# Reading side-chain replacements in a nuclease minibinder

The target is the Phage-Barnase-EndoU-ColicinE5/D-RelE like nuclease 3 domain-containing protein from Eubacteriales.

Target sequence: MKKVGEFTEKIINQLQLNIPIGTPILVGNSNENHIKARHLYEYEQYYDRLPDIIAHPDYIGLSPKDNSVQFVKNFIVNSEYIRVAVKVTHNGKSFVKTMHLLSTCNAERYIQKGTLKKLDNK

Starting minibinder, 88 residues: NNGALKTEEQLRELLAKAEEVMAEIKAAGELTEEAEDDLYEYKYSLKKQLARGPEDRVMAARVRYDLGVVAKYFEKVLGAEEAEELQQ

Modelled complex:
């Protein structure tokens, strides 16, 4: 298990999450292997940036499909949105479920609909 | 061969078909948010492979997966035989 970040007060408040401030965000071997096997492009290009995506997302949100907490960063140099999905478990810990290259069209649609929100500055 | 790389011409044909399928479903009033999401991801993966080159095996695997997701929309519009043919 490797810690890649934690839930800050800002993110918890903005998404109205019912978890403790500082809840760790971990990545295990099975989660890393899933990303490598299913999302090889993202793994090769962005996996070492995973702590940065967690610490400094451009957008956050809750997935309507599975209630995962989404961290989205726009890597402007490549014009690519990377979405990291984090799942909270029973033991007050959370895990990176997946890391996905999100199409520009869908990223923009989700922002317009409000399912992805710019991180609150308060 | 299911793992065979596609040519640039084949990738462009798939992109045109995806655009036709999306337009037909939209015109029928049947373009759900799920279908729209899935079709945009597929079109994006095709454009990304075209930009990186048809020989890029990593992007080809992504394209192949996304085609599997949208196959049901292709079948609805183009029929089962043509949809299966495109998945080769």
């Amino acid at each position: 298990m490797k810690k890649v970040g934690e839930f800050t007060e800002k993110i918890i408040n903005q998404l109205q999450l019912n978890i403790p401030i500082g809840t760790p965000i971990l990545v295990g071997n099975s989660n890393e292997n899933h990303i490598k096997a299913r999302h090889l492009y993202e793994y090769e290009q962005y996996y070492d940036r995973l702590p940065d995506i967690i610490a400094h997302p451009d957008y956050i949100g809750l997935s309507p499909k599975d209630n995962s907490v989404q961290f989205v960063k726009n890597f402007i140099v490549n014009s690519e949105y990377i979405r990291v999905a984090v799942k909270v478990t029973h033991n007050g810990k959370s895990f990176v479920k997946t890391m996905h290259l999100l199409s520009t069209c869908n990223a923009e649609r989700y922002i317009q609909k409000g399912t992805l929100k710019k991180l609150d500055n308060k | 061969n299911n793992g065979a790389l596609k040519t640039e011409e084949q990738l462009r044909e798939l992109l045109a078909k995806a655009e036709e399928v999306m337009a037909e479903i939209k015109a029928a009033g049947e373009l759900t948010e799920e279908a729209e999401d899935d079709l945009y991801e597929y079109k994006y993966s095709l454009k990304k492979q075209l930009a990186r080159g048809p020989e890029d095996r990593v992007m080809a695997a992504r394209v192949r997966y996304d085609l599997g997701v949208v196959a049901k929309y292709f079948e609805k519009v183009l029929g089962a035989e043509e949809a299966e043919e495109l998945q080769q």

The binder's second helix lies against target residues L101 and S103 and a helix carrying C105, N106, R109, Y110 and K113. Its third helix meets the target around R38, L40, Y41 and E42.

All structures and binding outcomes here are computed predictions, not measurements. Each round makes one replacement in the parent sequence, meaning the best design so far.

## Round 1

Good or bad for binding: E41I?

Prediction: Bad. In helix 2, binder E41 hydrogen-bonds to the backbone and side chain of target S103 and to N106. Isoleucine has no polar group to offer these partners, which may be why the variant cannot be placed reliably on the target. The parent sequence keeps E41.

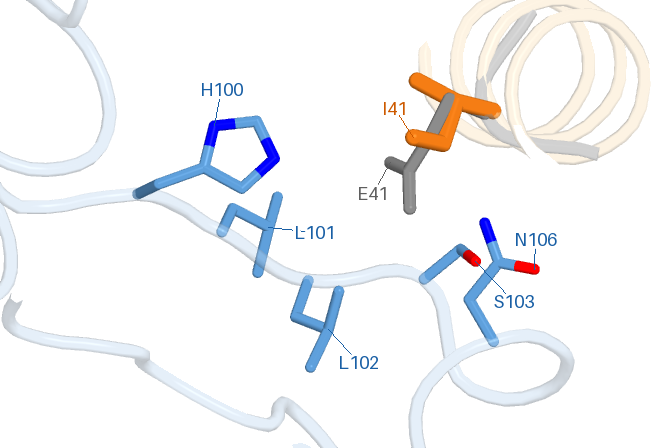
E41I is overlaid on the parent's pose near target S103 and N106, with the old side chain gray, the new one orange and target residues blue. In every panel, a dashed line is a polar contact in that particular model; some don't hold up in repeat predictions, and the text doesn't count them.

## Round 2

How would you describe the impact of E41D on binding?

Prediction: Negligible, most likely. The shorter aspartate still hydrogen-bonds to target S103 and N106, though it gives up the packing and the backbone bond at S103. Keeping a carboxylate appears to preserve most of what matters. With no gain, E41 stays.

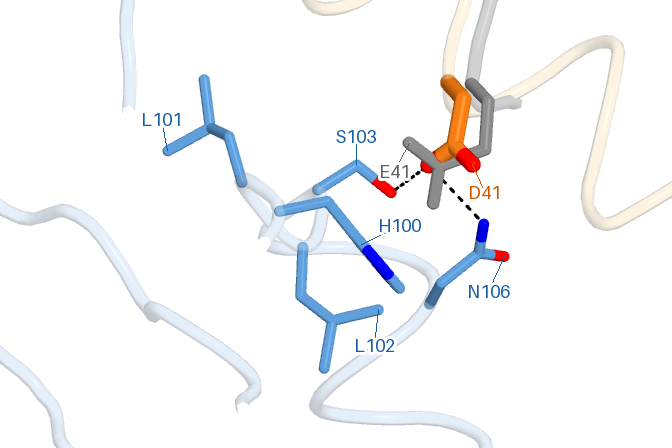
E41D is shown beside target L102, S103 and N106.

## Round 3

Can A28G be regarded as beneficial for engagement of the target?

Prediction: No, it is detrimental. Binder A28 sits in helix 1 without lasting contact with the target, so contacts do not explain the result. The variant has no dependable bound model, perhaps because flexible glycine destabilizes the helix. A28 is retained.

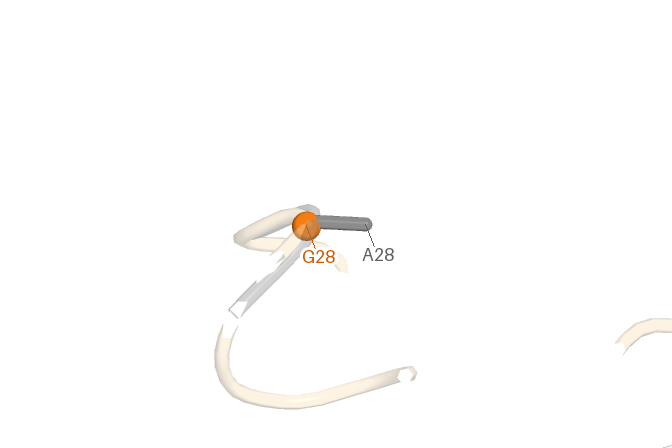
A28G is overlaid on the parent's pose, with no target residue near enough to draw.

## Round 4

Is Y40L good or bad for binding?

Prediction: Bad. Binder Y40, in helix 2, rests against target C105 and R109, whereas with leucine the binder's placement becomes uncertain. A shorter, purely hydrocarbon side chain may be a poor neighbor for the charged arginine. The parent sequence is unchanged.

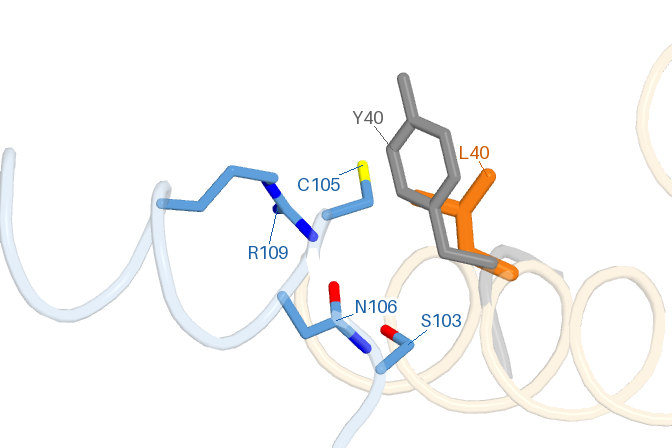
Y40L appears with target C105, N106 and R109.

## Round 5

What impact does D37P have on binding?

Prediction: Negative, most likely. Binder D37 forms a salt bridge with target R109, hydrogen-bonds to and leans against Y110, and bonds to N106 through its own backbone. Proline removes the carboxylate and tends to distort helices, and either effect on helix 2 could explain why no convincing complex emerges. D37 stays.

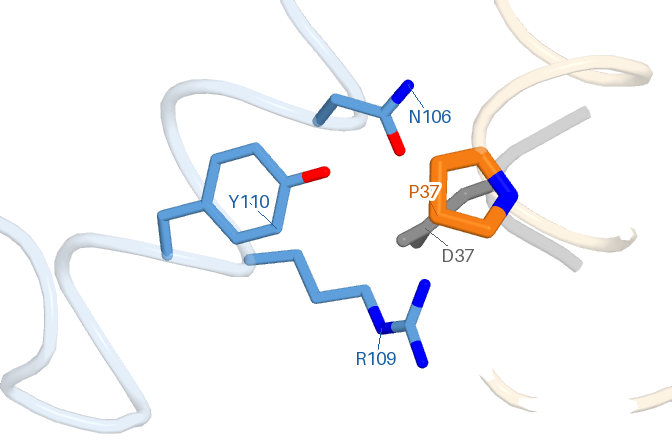
D37P is drawn among target N106, R109 and Y110.

## Round 6

Does R62A benefit engagement of the target?

Prediction: No, it is detrimental. From helix 3, binder R62 makes a salt bridge to target E42 and a hydrogen bond to the backbone of L101. Alanine has neither the charge nor the reach for this, a likely reason the variant finds no trustworthy bound position. R62 is kept.

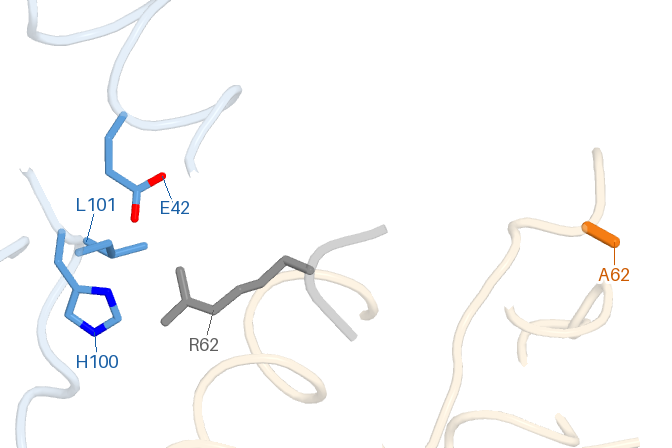
R62A is overlaid on the parent's pose beside target E42, H100 and L101.

## Round 7

Good or bad for binding: Y40W?

Prediction: Neither good nor bad. Tryptophan keeps tyrosine's contact with target C105 but not with R109, and binder K48 stops packing against target E80. These losses appear tolerable, but the larger ring brings no net advantage, so it is not carried forward.

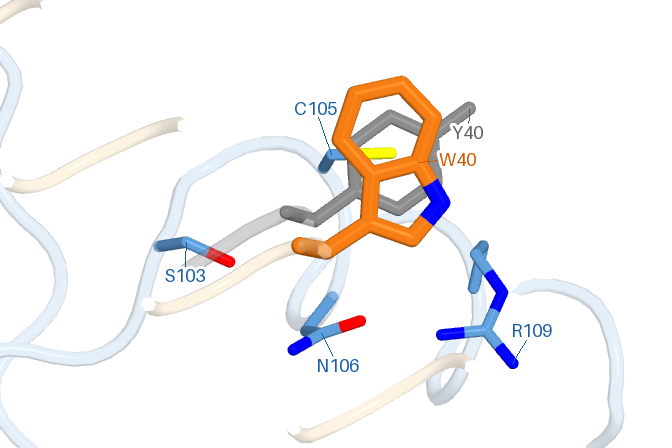
Y40W is shown near target C105, N106 and R109.

## Round 8

How would you describe the effect of K48R on binding?

Prediction: Negative, most likely. Binder K48, in helix 2, lies against target E80 and forms a salt bridge with it. Arginine preserves the charge, yet the modeled complex becomes unreliable. Its broad guanidinium group may fit less well than lysine's compact amine. The parent sequence keeps K48.

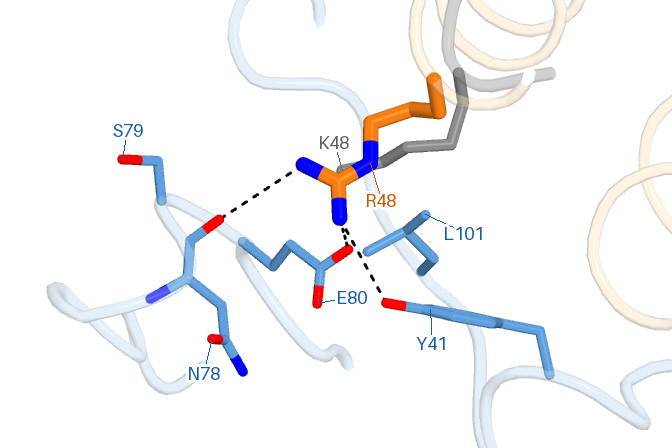
K48R appears with target Y41, E80 and L101.

## Round 9

Can E33W be considered helpful for engaging the target?

Prediction: No, it is detrimental. Binder E33, in helix 2, forms a salt bridge with target K113. Tryptophan is bulky and neutral, and the variant's position on the target is left in doubt. Losing the charge pair is a plausible cause. E33 remains.

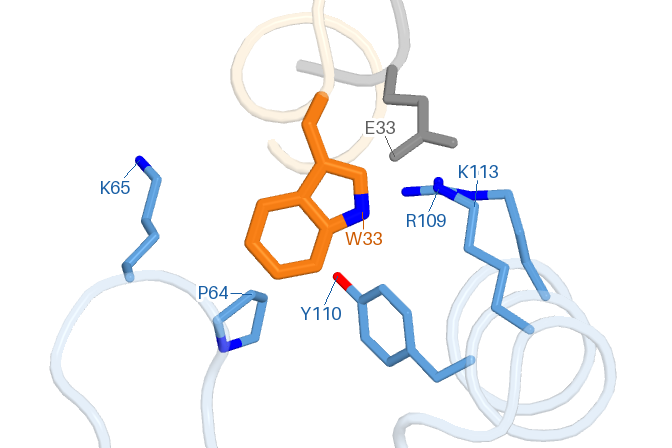
E33W is drawn near target K65, R109, Y110 and K113.

## Round 10

Is Y40E good or bad for binding?

Prediction: Good. Glutamate keeps the contact with target C105 and gives up tyrosine's packing against R109. No new salt bridge appears, so the contacts alone do not explain the gain. A negative charge may suit the positive surface around target R109 and K113. A preference for some polarity would also fit tryptophan being tolerated while leucine is not. Y40E enters the parent sequence.

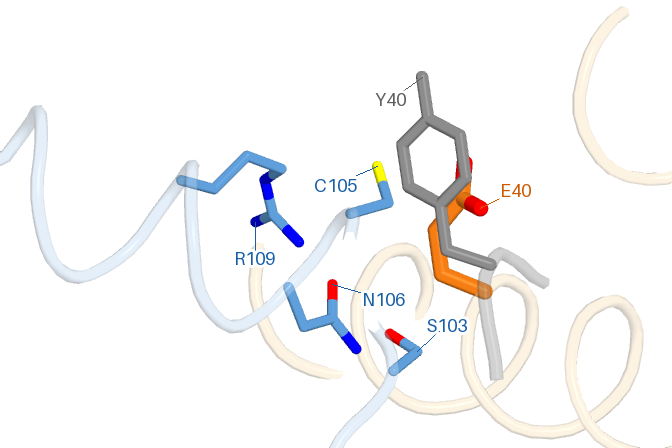
Y40E is shown beside target C105, N106 and R109.

## Round 11

How does Q10E affect binding?

Prediction: Negligibly, most likely. Binder position 10 lies in helix 1, where neither glutamine nor glutamate makes persistent contact with the target. Extra negative charge seems to do little away from the interface. Q10 is retained.

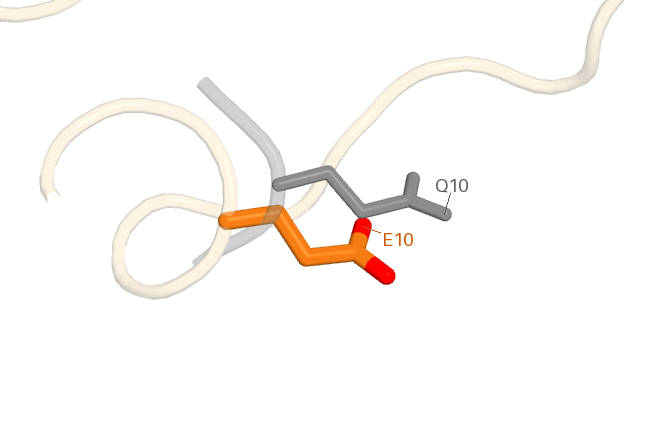
Q10E is shown with no target residue close enough to include.

## Round 12

Can V58A be regarded as beneficial for engagement of the target?

Prediction: Yes, by a large margin. In binder helix 3, alanine nestles against target L40 and Y41, the same partners valine has. Since the partners do not change, the explanation is tentative: branched valine may crowd this spot, while a lone methyl group lets the helix settle more comfortably. V58A joins Y40E in the parent sequence.

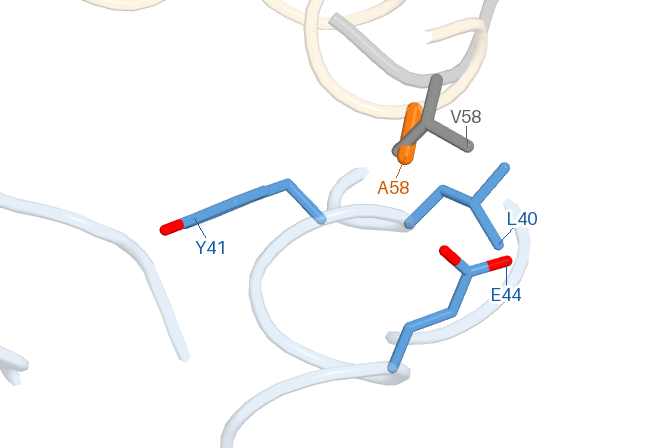
V58A appears with target L40, Y41 and E44.

## Round 13

Good or bad for binding: E33W, now alongside Y40E and V58A?

Prediction: Bad. This time the tryptophan can be modeled at the interface, where it lies against target K113 in place of glutamate's salt bridge. Touching the lysine apparently does not make up for pairing with its charge. E33 stays.

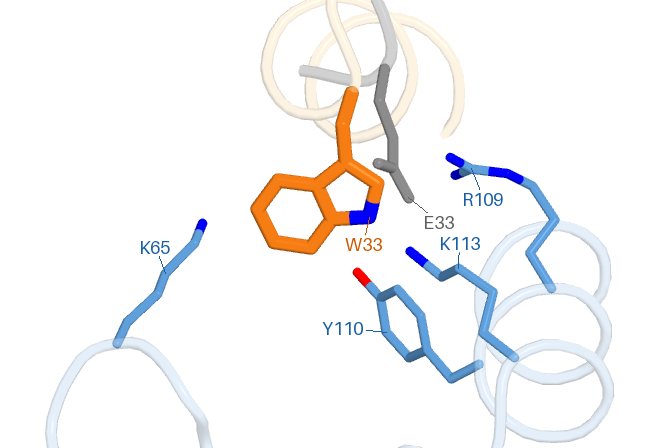
E33W is shown with target K65, R109, Y110 and K113.

## Round 14

How would you describe the impact of E36F on binding?

Prediction: Positive, most likely. Binder E36, in helix 2, rests on target R109 and forms a salt bridge with it. Phenylalanine gives up that bridge but covers C105 as well as R109. Meanwhile, binder E33 gains a salt bridge to target R109, and binder Y65 gains contact with target H39. The ring probably adds useful nonpolar packing while other acidic residues satisfy the arginine's charge. E36F is carried forward.

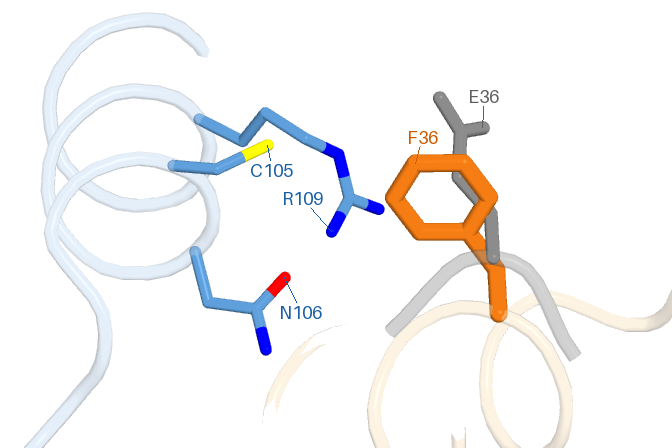
E36F is drawn beside target C105, N106 and R109.

## Round 15

Is E41T beneficial for engaging the target?

Prediction: No, it is detrimental. In the current parent sequence, E41 lies against target L102 and S103 and hydrogen-bonds to S103 and N106. Threonine keeps only the bond to N106, and binder Y65 loses its contact with target H39. Together with the isoleucine and aspartate results, this suggests a need for a side chain that links target S103 and N106. E41 remains.

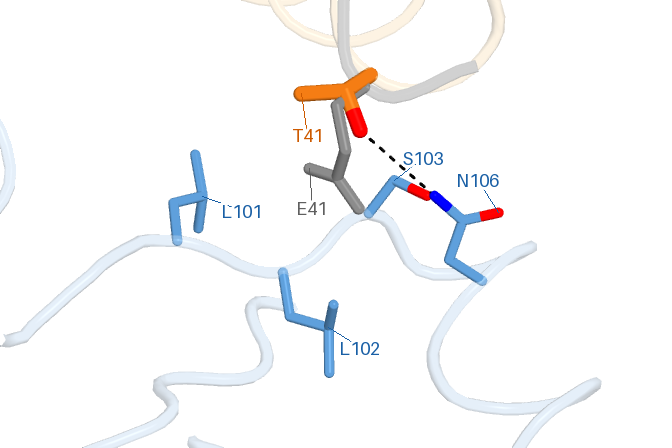
E41T appears near target L102, S103 and N106.

## Round 16

Is E33H good or bad for binding?

Prediction: Bad. Binder E33 now forms salt bridges with target R109 and K113, whereas histidine only grazes them. Like tryptophan, it lacks the negative charge that these basic residues seem to favor here. The parent sequence keeps E33.

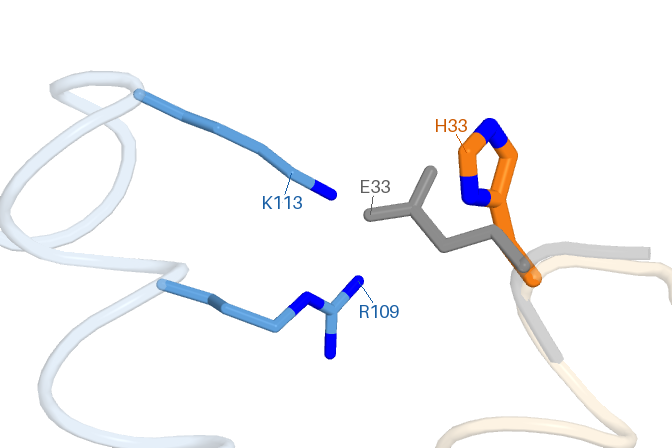
E33H is shown with target R109 and K113.

## Round 17

What effect does A61V have on binding?

Prediction: Positive, most likely. Binder A61, in helix 3, hardly reaches target L40, while valine sits against both L40 and R38. Its extra methyl groups probably fill spare room. Compare binder position 58, where the opposite replacement helps: the preferred size seems to depend on the local space. A61V enters the parent sequence.

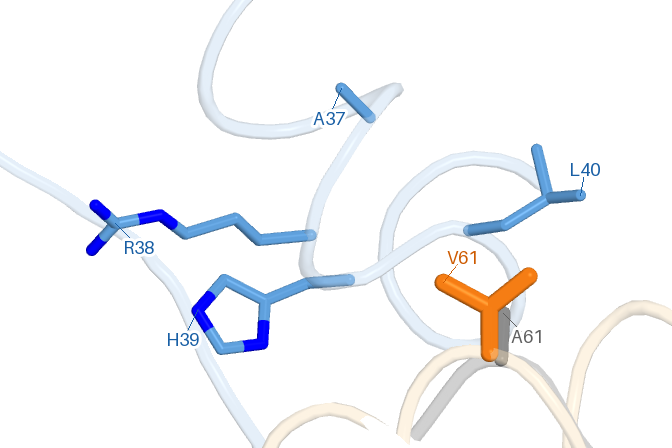
A61V is drawn beside target A37, R38, H39 and L40.

## Round 18

Can Y44I be regarded as beneficial for engagement of the target?

Prediction: No, it is strongly detrimental. Binder Y44, in helix 2, lies across target L101 and S103. With isoleucine, no credible bound arrangement emerges. The shorter, branched side chain probably cannot cover the surface that the flat ring does. Y44 is kept.

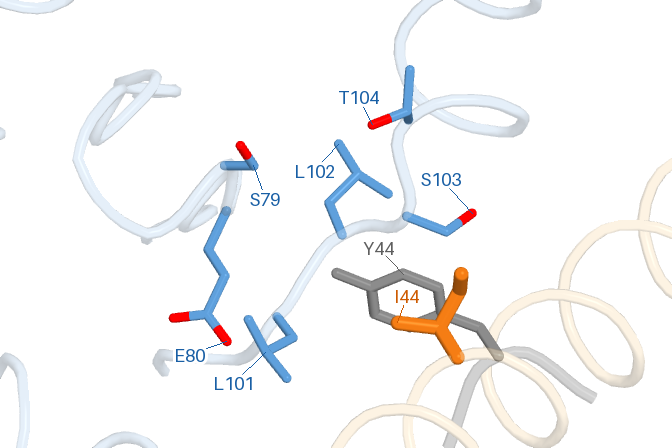
Y44I appears with target E80, L101, L102 and S103.

## The resulting design

The best design overall comes from round 17 and carries E36F, Y40E, V58A and A61V. It is predicted to bind far better than the starting design, and its interface is modeled with confidence.

Final sequence: NNGALKTEEQLRELLAKAEEVMAEIKAAGELTEEAFDDLEEYKYSLKKQLARGPEDRAMAVRVRYDLGVVAKYFEKVLGAEEAEELQQ

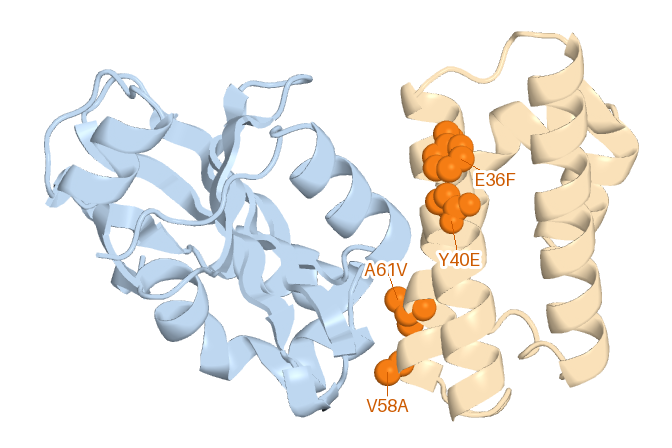
The final complex is shown with the target pale blue, the binder pale orange and the side chains that differ from the start as orange spheres.

## What this target wants from a binder

Along binder helix 2, the predictions favor acidic side chains facing the target's basic and polar groups: E33 for target R109 and K113, D37 for target N106, R109 and Y110, and glutamate or aspartate at position 41 for target S103 and N106. They favor aromatic packing from binder F36 onto target C105 and R109, and from binder Y44 onto target L101 and S103. Glutamate is the best residue tried at binder position 40, and lysine at 48 suits target E80.

Along helix 3, the predictions favor closely matched sizes, with a small alanine at 58 against target L40 and Y41 and a larger valine at 61 against target R38 and L40. Binder R62 supplies a long, positive side chain for target E42 and the L101 backbone. Binder R52, M59 and Y65 also contact the target, but their preferences are untested.

The predictions argue against removing the charge at binder positions 33, 41 or 62, and against proline at 37, glycine at 28, leucine at 40 or arginine at 48. The largest predicted penalties come with valine in place of alanine at 58 and isoleucine in place of tyrosine at 44.